Target, an ImmA/IrrE family metallo-endopeptidase from Nocardioides (possibly a single domain): MEINPWRRLRELAHVTLLWHDGGSMGHTSHRFQAISLRRGMTWAERRCTVQHELLHLERGWQPLGLRAKDEELVRRETSRLMLPSIETVGEAIAWSHSIEEAADELGVDVYVLRKRLRHLHPAERHYLSRRLTDD

Starting design, a 77-residue minibinder: MEELDPSYRSIWKQAMVFSIIEFPKYPPKIKRLFRLSENEYLLYVRVYNKETGEYSDYEVYVRKKDHDLHLLRRNKL

Here is the predicted structure of the unmutated complex.
């Protein structure tokens, strides 16, 4: 199964794509139905950021007191959507020399890969542990 | 006390995944890895706090059981 956040973004005719310099990697404006991406990101970083901002649009506006919790939920879900198969993750880690190299192979930024690894189901954790021992 | 360089790929990758789980706030980096016994290891882990620009160093003792690493003790240096 393959996720394509760029195709999804293009299918949302009402959503405006903007670009900005410096600061955060991405922003979502619920009022204006817009996503803004930071210039100068890698291909993998942009694709993960688009998915992240699309999830914010999907979840809707959040009150100030809930925004930190919402950000955590969106980060977790982004990592699962971008990396649905623990088998694919395990192969990339097994063949790579660093976490950065594994992230590049997987087509994601390194923070997304780390987030995926922090939130493994017990069966996924067990699979990954055995895969890395067998390497 | 035998220091294991990164050519010991399996244990280094297991340690890397373990450290990511154990240090959730800022990304860890394993600086050194030692084998203490048949199934016990010492990780020297550095964590960079990008908000302060400061490094924090840890000694992390782990036991390998059932293909997985389990925390025995963690000491901040």
């Amino acid at each position: 199964m393959e996720i394509n956040p760029w195709r999804r973004l293009r299918e949302l005719a009402h959503v405006t794509l903007l670009w900005h310099d410096g600061g955060s990697m991405g922003h979502t404006s619920h009022r204006f139905q817009a996503i803004s991406l930071r210039r100068g990101m890698t291909w993998a970083e942009r694709r993960c950021t688009v998915q992240h901002e699309l999830l914010h649009l999907e979840r809707g506006w959040q009150p100030l007191g809930l925004r930190a919790k919402d950000e955590e939920l969106v980060r977790r879900e982004t990592s699962r959507l971008m990396l649905p198969s623990i088998e694919t993750v395990g192969e990339a880690i097994a063949w790579s020399h660093s976490i950065e190299e594994a992230a590049d192979e997987l087509g994601v930024d390194v923070y997304v890969l780390r987030k995926r690894l922090r939130h493994l189901h017990p069966a996924e954790r067990h699979y990954l542990s055995r895969r890395l021992t067998d390497d | 006390m035998e220091e294991l360089d990164p050519s010991y790929r399996s244990i280094w990758k297991q340690a890397m995944v373990f450290s990511i789980i154990e240090f959730p706030k800022y990304p860890p980096k394993i600086k050194r890895l030692f084998r203490l016994s048949e199934n016990e290891y010492l990780l020297y882990v550095r964590v960079y706090n990008k908000e302060t620009g400061e490094y924090s160093d840890y000694e992390v003792y782990v036991r390998k059981k059932d293909h997985d690493l389990h925390l025995l003790r963690r000491n901040k240096l």

The site is a largely helical surface of the target, with hydrophobic residues (Ile93, Ile99, Leu117, Leu132) lying among arginines (Arg114, Arg118, Arg125). In the starting design, the binder's first helix meets it through Arg9, Ser10, Lys13, Gln14, Met16 and Ile20. Binder Phe23, Pro24 and Pro27 lie against target Arg114 or Arg118, and binder His67 and Asp68 sit by target Ser129. All structures and effects described here are computational predictions, untested by experiment. Each mutant is made from, and compared with, the best design so far, called the working design.

The mutant p.Lys25Gly/Leu33Ile/Lys50Glu is predicted to strengthen binding greatly and becomes the working design. Neither loop lysine had a steady target contact. Gly25 now hydrogen-bonds through its backbone to target Arg114, and Glu50 packs against and hydrogen-bonds to target Tyr111, while strand position 33 stays out of contact. New hydrogen bonds also join binder Ile21 to target Arg118 and binder Tyr26 to target Glu100. Shedding positive charge near the target's arginines plausibly helps, but no single substitution can be credited.

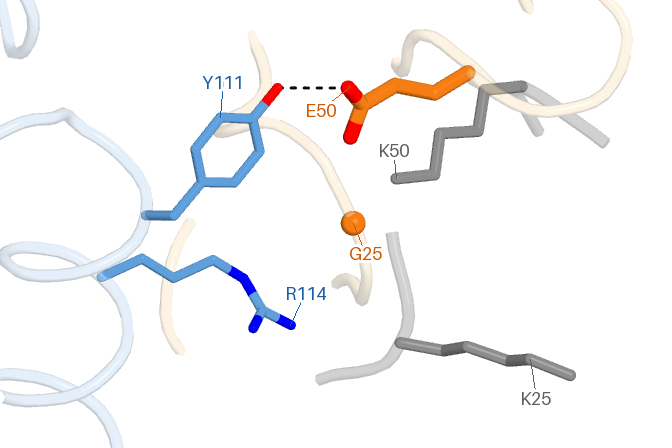
Substitutions p.Lys50Glu and p.Lys25Gly with target Tyr111 and Arg114; in the close-ups, old side chains are gray, new ones orange and target residues blue. Only one of the repeated predictions is pictured each time, with dashes for its possible hydrogen bonds; only those that persist from model to model count as bonds in the text.

With p.Lys13Leu/Gln14Leu/Glu50Arg, the complex is predicted to be strongly destabilized, and no reliable arrangement of the two chains emerges. On the binder's helix, Lys13 packed against target Ile93, Ala94 and Leu132 and hydrogen-bonded to the Ser96 backbone, while Gln14 hydrogen-bonded to target Thr133. Leucine side chains can make neither bond, and Arg50 reverses the charge beside target Tyr111. Any of these could contribute.

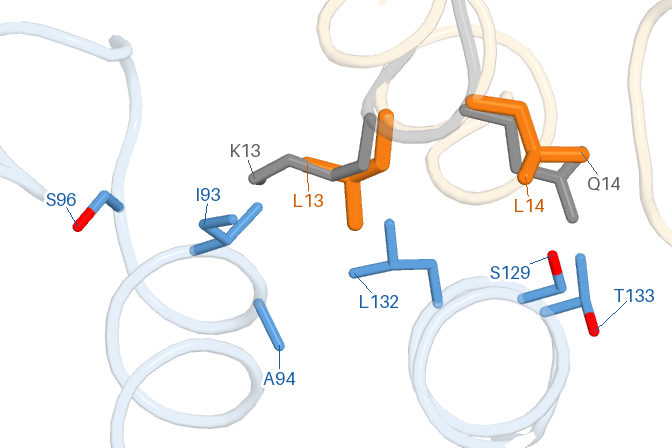
Substitutions p.Lys13Leu and p.Gln14Leu with target Ile93, Ala94, Ser96, Ser129, Leu132 and Thr133.

The pair p.Ile21Arg/Phe23Arg is predicted to weaken binding severely, leaving the binder's placement uncertain. Ile21 and Phe23 used their backbones to hydrogen-bond to target Arg118 and Arg114, respectively. Arginine has the same backbone groups, so repulsion from the target's arginines, or the loss of hydrophobic support for the binder's loop, is a likelier explanation.

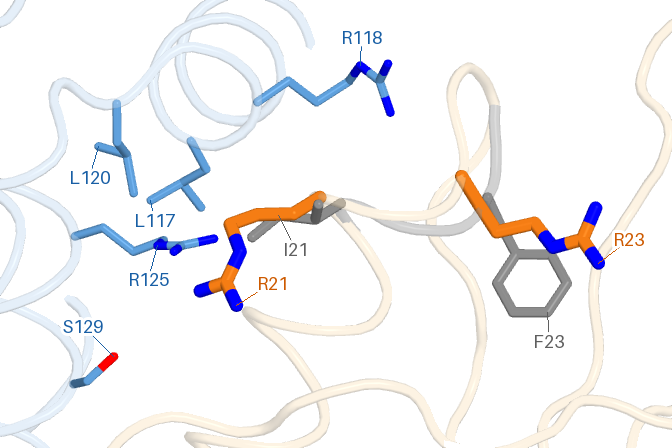
Substitutions p.Ile21Arg and p.Phe23Arg with target Leu117, Arg118, Leu120, Arg125 and Ser129.

On its own, p.Tyr26Arg is predicted to destabilize the complex greatly, with no dependable docking. Loop residue Tyr26 packed against target Val110 and Tyr111 and hydrogen-bonded to Glu100. Arginine could in principle pair with that glutamate, but the result suggests that the aromatic ring is needed, or that a positive charge is unwelcome so near target Arg114.

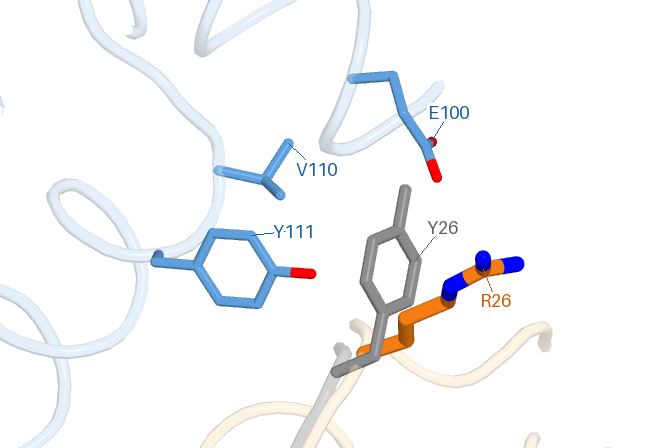
Substitution p.Tyr26Arg with target Glu100, Val110 and Tyr111.

For p.Lys13Arg/Glu50Asn, the prediction is much weaker binding, without a well-defined complex. Arginine keeps the length and charge with which Lys13 lay across target Ile93 and Leu132 and reached the Ser96 backbone. Asparagine is shorter than glutamate and neutral, so it may fail to reproduce the contact with target Tyr111. The two effects cannot be separated here.

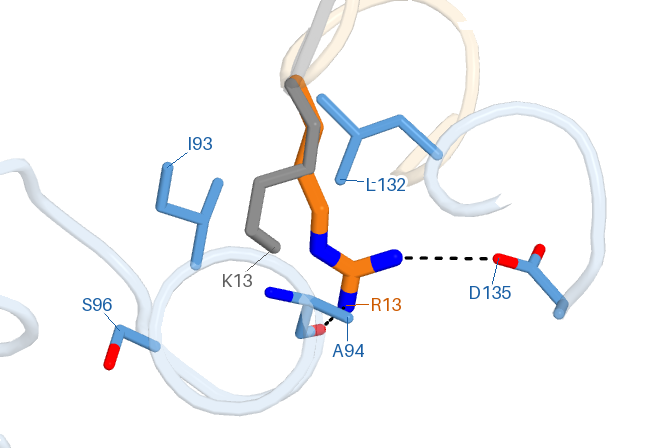
Substitution p.Lys13Arg with target Ile93, Ala94, Ser96, Leu132 and Asp135.

The single substitution p.Met16Asn is predicted to weaken binding sharply, and the binder cannot be placed with confidence. Met16 extended from the binder's helix to pack against target Ser98 and Ile99. A short, polar amide probably cannot cover the isoleucine as the long, flexible, nonpolar methionine does.

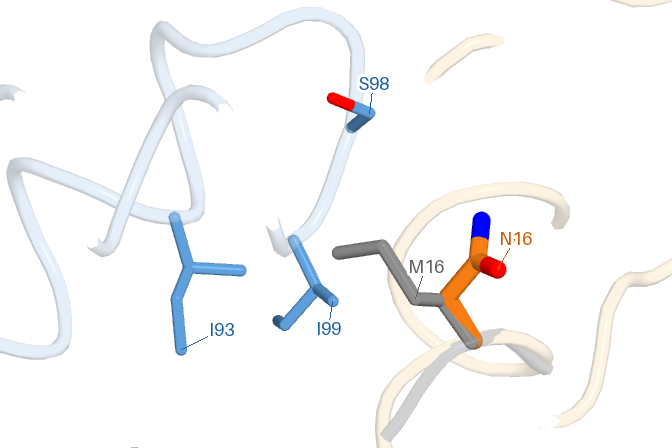
Substitution p.Met16Asn with target Ile93, Ser98 and Ile99.

The mutant p.Phe23Trp/His67Trp is predicted to destabilize the complex. Trp23 retains the backbone hydrogen bond to target Arg114. In the other loop, Trp67 keeps the packing of histidine against target Ser129, Arg130 and Thr133 and extends it to His126, but loses the hydrogen bonds to Arg130 and Thr133. Broader contact brings no overall benefit, perhaps because the bulky indole fits poorly at one position or both.

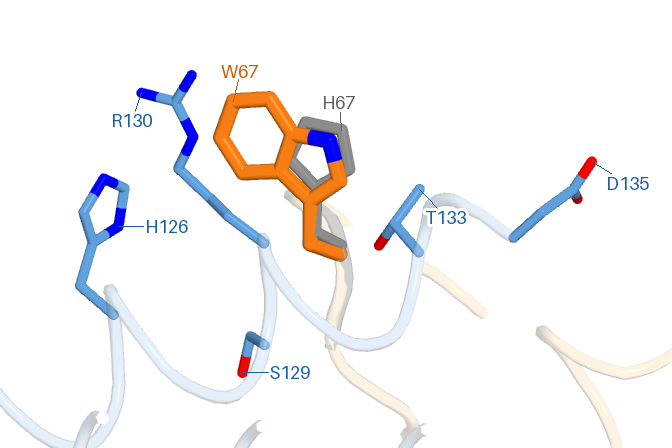
Substitution p.His67Trp with target His126, Ser129, Arg130, Thr133 and Asp135.

A large loss of binding is predicted for p.Phe23Leu/Gly25Pro/Glu50Leu, which yields no trustworthy model of the complex. Phe23 and Gly25 both offered backbone hydrogen bonds to target Arg114, and proline may force their loop into a different shape. Leu50 also gives up the carboxylate that hydrogen-bonded to target Tyr111. The share of each substitution is unknown.

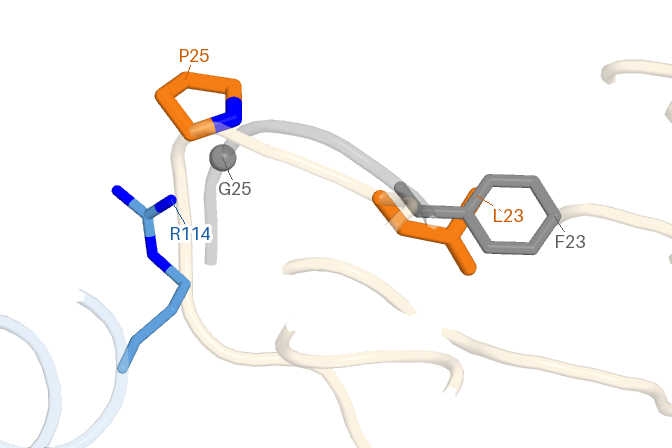
Substitutions p.Gly25Pro and p.Phe23Leu with target Arg114.

Introducing p.Met16Arg/His67Arg is predicted to destabilize the complex severely, and the docking becomes unreliable. Arg16 puts a charge where methionine packed against target Ile99, and Arg67 replaces a ring that packed against and hydrogen-bonded to target Arg130. Both changes look chemically unfavorable, and the first fits the earlier intolerance of a polar residue at position 16.

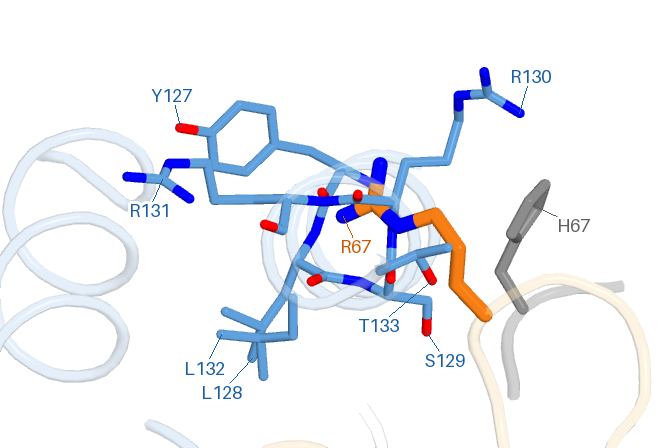
Substitution p.His67Arg, laid onto the earlier design's pose, with target Tyr127 through Thr133.

The pair p.Pro27Ala/Ser37Thr is predicted to strengthen binding and is carried forward. Both positions lie in the binder's second strand. Pro27 packed against target Ile99 and Val110, whereas Ala27 only grazes Arg114, and position 37 has no steady contact before or after. Binder Glu50 gains a salt bridge with target Arg114, while the Gly25 bond to that arginine and some packing by Ser10 and Val17 disappear. A favorable resettling of the binder is possible, but the contacts do not clearly explain the gain.

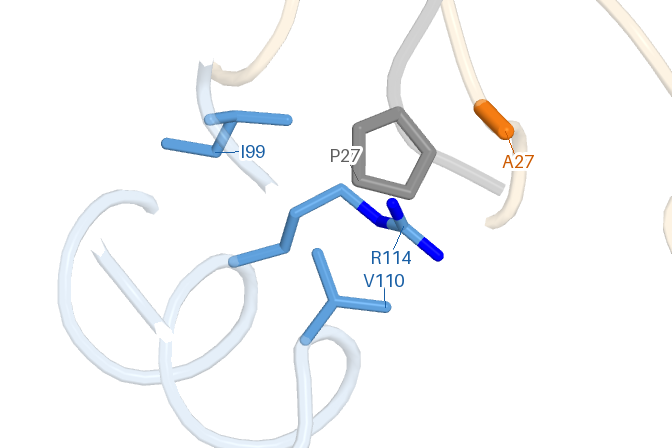
Substitution p.Pro27Ala with target Ile99, Val110 and Arg114.

With p.Lys13Leu/Met16Ala/Ala27Pro, binding is predicted to weaken greatly, and no convincing binding mode remains. Leu13 cannot make the lysine's hydrogen bonds to the backbone of target Ala94 and Ser96, and Ala16 is probably too short to reach target Ile99. Proline at 27 was compatible with a defined complex earlier, so suspicion falls mainly on the helix substitutions.

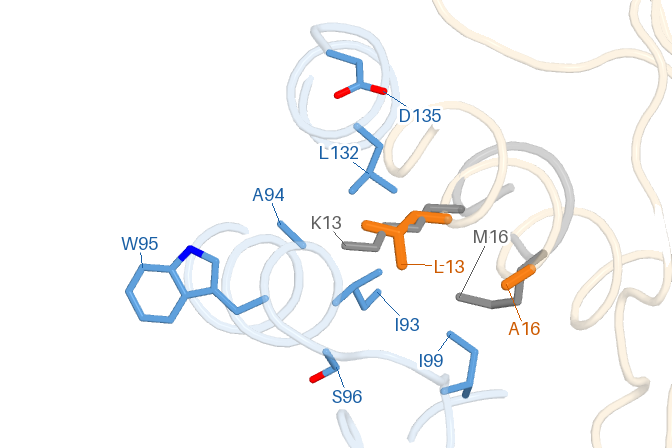
Substitutions p.Lys13Leu and p.Met16Ala with target Ile93 through Ser96, Ile99, Leu132 and Asp135.

The mutant p.Ile21Ala/Leu69Met is predicted to destabilize the complex markedly. Ile21 only brushed target Leu117, Arg118 and Arg125, and alanine no longer reaches Leu117. Strand residue 69 loses its light touch on target Arg125, and neighboring Asp68 loses its salt bridge to that arginine. These changes seem small for such an effect, so the original side chains may also help hold the binder in shape.

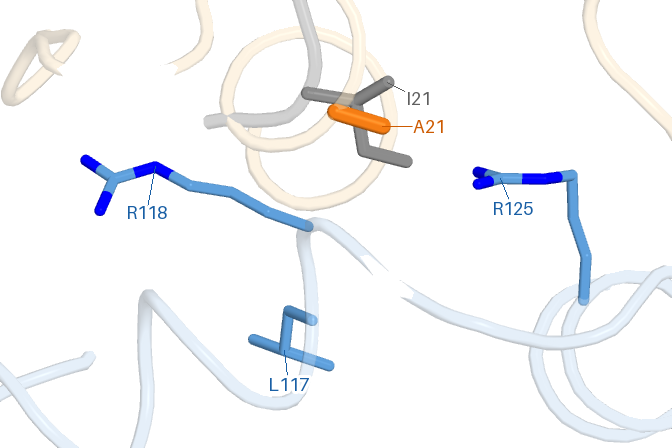
Substitution p.Ile21Ala with target Leu117, Arg118 and Arg125.

Alone, p.His67Tyr is predicted to stabilize the complex, and it joins the working design. Tyrosine packs against the same target residues as histidine: Ser129, Arg130 and Thr133. No new contact accounts for the gain, though a somewhat larger single ring may cover this helical surface better. The earlier tryptophan and arginine came with other substitutions, so neither offers a clean comparison.

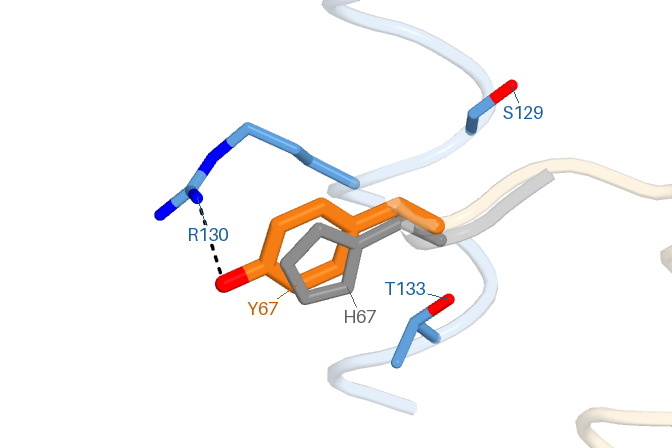
Substitution p.His67Tyr with target Ser129, Arg130 and Thr133.

Although chemically conservative, p.Arg9Lys/Phe23Leu is predicted to weaken binding greatly. Arg9 hydrogen-bonded to the backbone of target Ala94 and formed a salt bridge with Asp135, whereas lysine merely skims Asp135. Leu23 and Gly25 make backbone hydrogen bonds to target Arg114, but Glu50 loses its salt bridge there, and binder Ile20 and Tyr26 lose contacts with target Arg118. Both the missing guanidinium and the rearranged loop may matter.

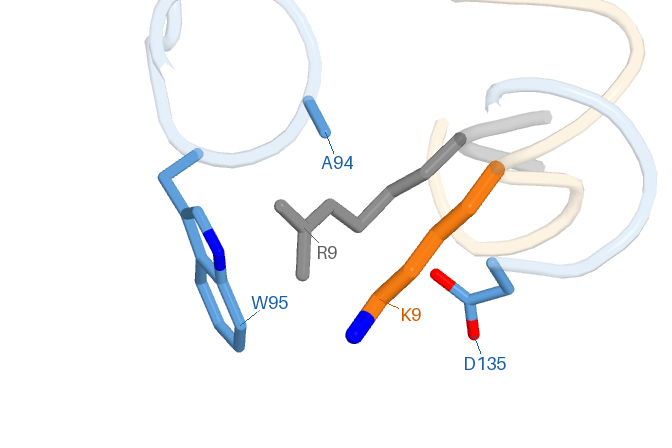
Substitution p.Arg9Lys with target Ala94, Trp95 and Asp135.

The mutant p.Lys13Arg/Gln14His is predicted to strengthen binding and becomes the working design. Arg13 still packs against target Ile93 and Leu132, but hydrogen-bonds to the Ser96 backbone instead of Ala94. Salt bridges from positions 9 and 13 to target Asp135 are lost. His14 keeps the glutamine's bond to target Thr133, adds bonds to the backbone of Ser129 and Thr133, and packs against Ser129 and Leu132. This closer fit may drive the gain, although it is not isolated. Arginine is evidently acceptable at 13 here, which suggests that Asn50 was the liability in p.Lys13Arg/Glu50Asn.

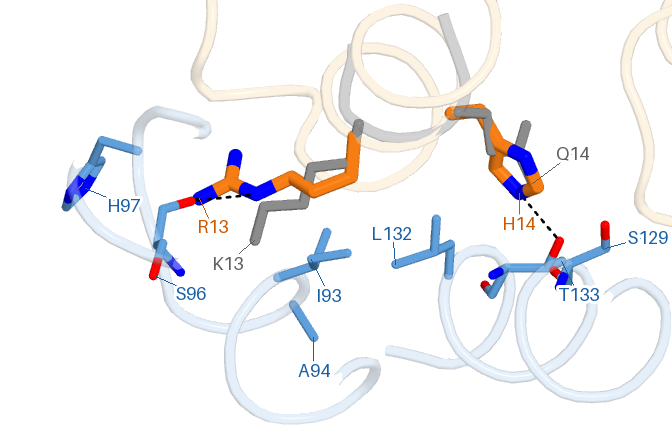
Substitutions p.Lys13Arg and p.Gln14His with target Ile93, Ala94, Ser96, His97, Ser129, Leu132 and Thr133.

Strong destabilization of the complex is predicted for p.Lys29Trp/Lys64Asn. Strand residue Lys29 formed a salt bridge with target Glu100, while tryptophan finds no steady contact. Asn64 loses only a marginal contact with target Thr133. The broken charge pair is the more obvious cause, though it is not tested separately.

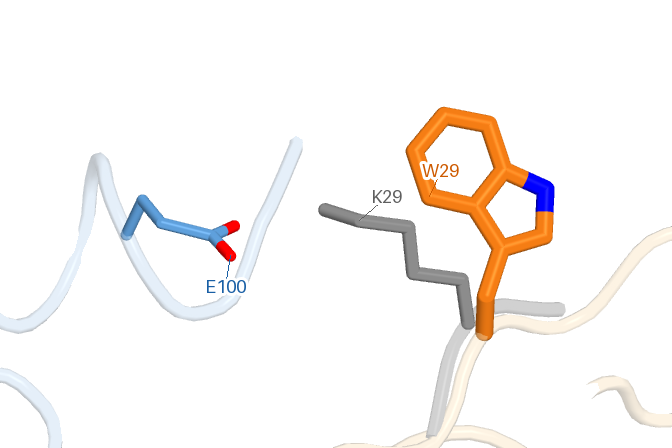
Substitution p.Lys29Trp with target Glu100.

The substitution p.Asp68Glu is predicted to leave binding essentially unchanged and is not kept. Aspartate formed a salt bridge with target Arg125 and packed against Ser129, whereas the longer glutamate only grazes both. Binder Tyr67 gains a hydrogen bond to target Arg130, which may compensate. The salt bridge thus seems dispensable, at least while the negative charge remains.

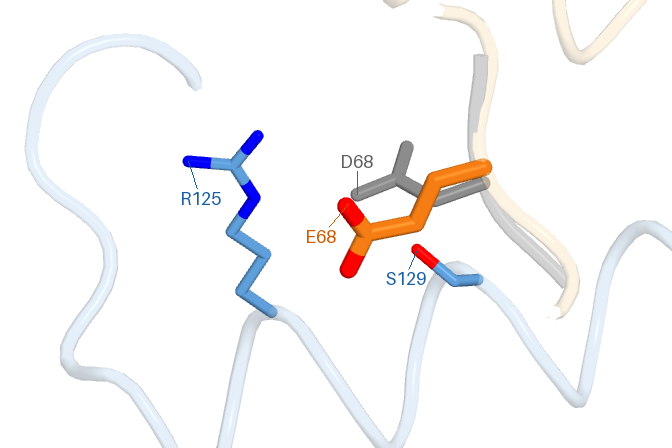
Substitution p.Asp68Glu with target Arg125 and Ser129.

With p.Arg73Lys, the predicted stability of the complex is about the same, and the working design stands. Neither side chain at this strand position makes steady contact with the target, and the charge is conserved, so little effect is expected.

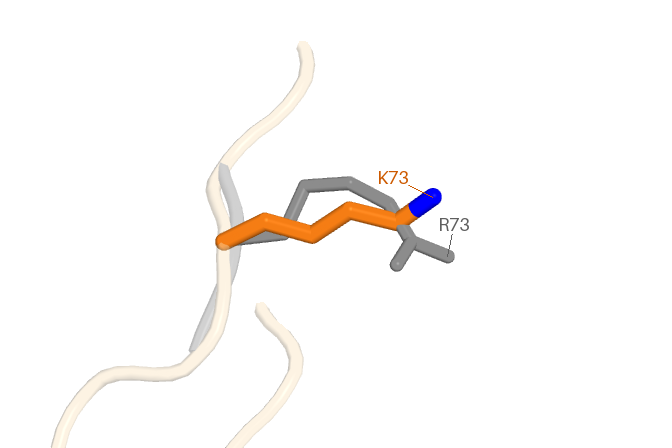
Substitution p.Arg73Lys, with no target residue close enough to be drawn.

The substitution p.Arg9Ile is predicted to weaken binding. The hydrogen bond to the backbone of target Ala94 disappears, and isoleucine makes only glancing contact with Asp135. A new bond from binder Arg13 to the target Ile93 backbone does not make up the difference. Since lysine also failed to make the Ala94 bond, position 9 appears to need arginine's reach and guanidinium group.

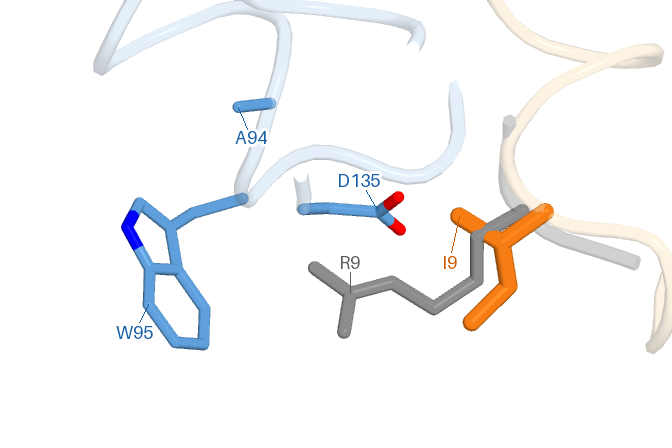
Substitution p.Arg9Ile with target Ala94, Trp95 and Asp135.

The best design overall carries p.Lys13Arg/Gln14His/Lys25Gly/Pro27Ala/Leu33Ile/Ser37Thr/Lys50Glu/His67Tyr. It is predicted to bind far more strongly than the starting design, with a confidently modelled interface.

Final design: MEELDPSYRSIWRHAMVFSIIEFPGYAPKIKRIFRLTENEYLLYVRVYNEETGEYSDYEVYVRKKDYDLHLLRRNKL

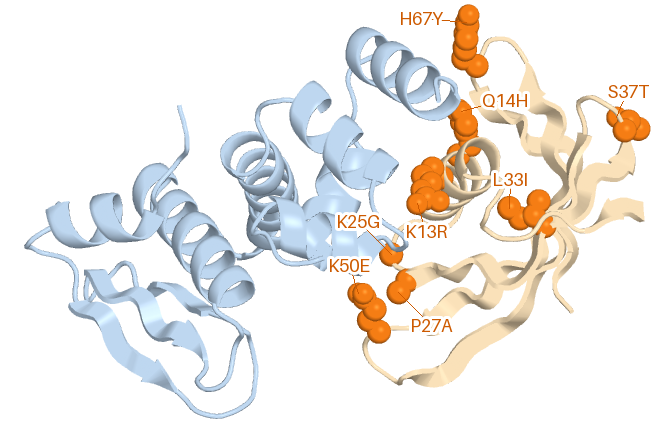
The whole final complex, with the target pale blue, the binder pale orange and side chains that differ from the start as orange spheres.

Against this target, the predictions favor a binder helix that combines nonpolar packing with hydrogen bonds to the target's backbone. Met16, Val17 and Ile20 cover the patch formed by target Ile93, Ile99, Leu117, Leu128 and Leu132, and position 16 appears to need a long, nonpolar side chain. Arg9 reaches the backbone of target Ala94, a long basic residue at 13 reaches that of Ser96, and His14 fits against Ser129 and Thr133.

Beyond the helix, the predictions favor Phe23 and Tyr26, whose backbones engage target Arg118, in a loop that also carries Gly25 and is followed by Ala27. Tyrosine at 67 suits target Ser129, Arg130 and Thr133. Charges are best matched locally, with Glu50 by target Tyr111 and Arg114, Lys29 by Glu100, and either acidic residue at 68 near Arg125.

The clearest substitutions to avoid, each predicted to weaken binding on its own, are asparagine at 16, arginine at 26 and isoleucine at 9. Evidence from combined mutants also argues, less directly, against leucine at 13, replacing Ile21, Phe23, Lys29 or Glu50, and adding positive charge opposite the target's arginines.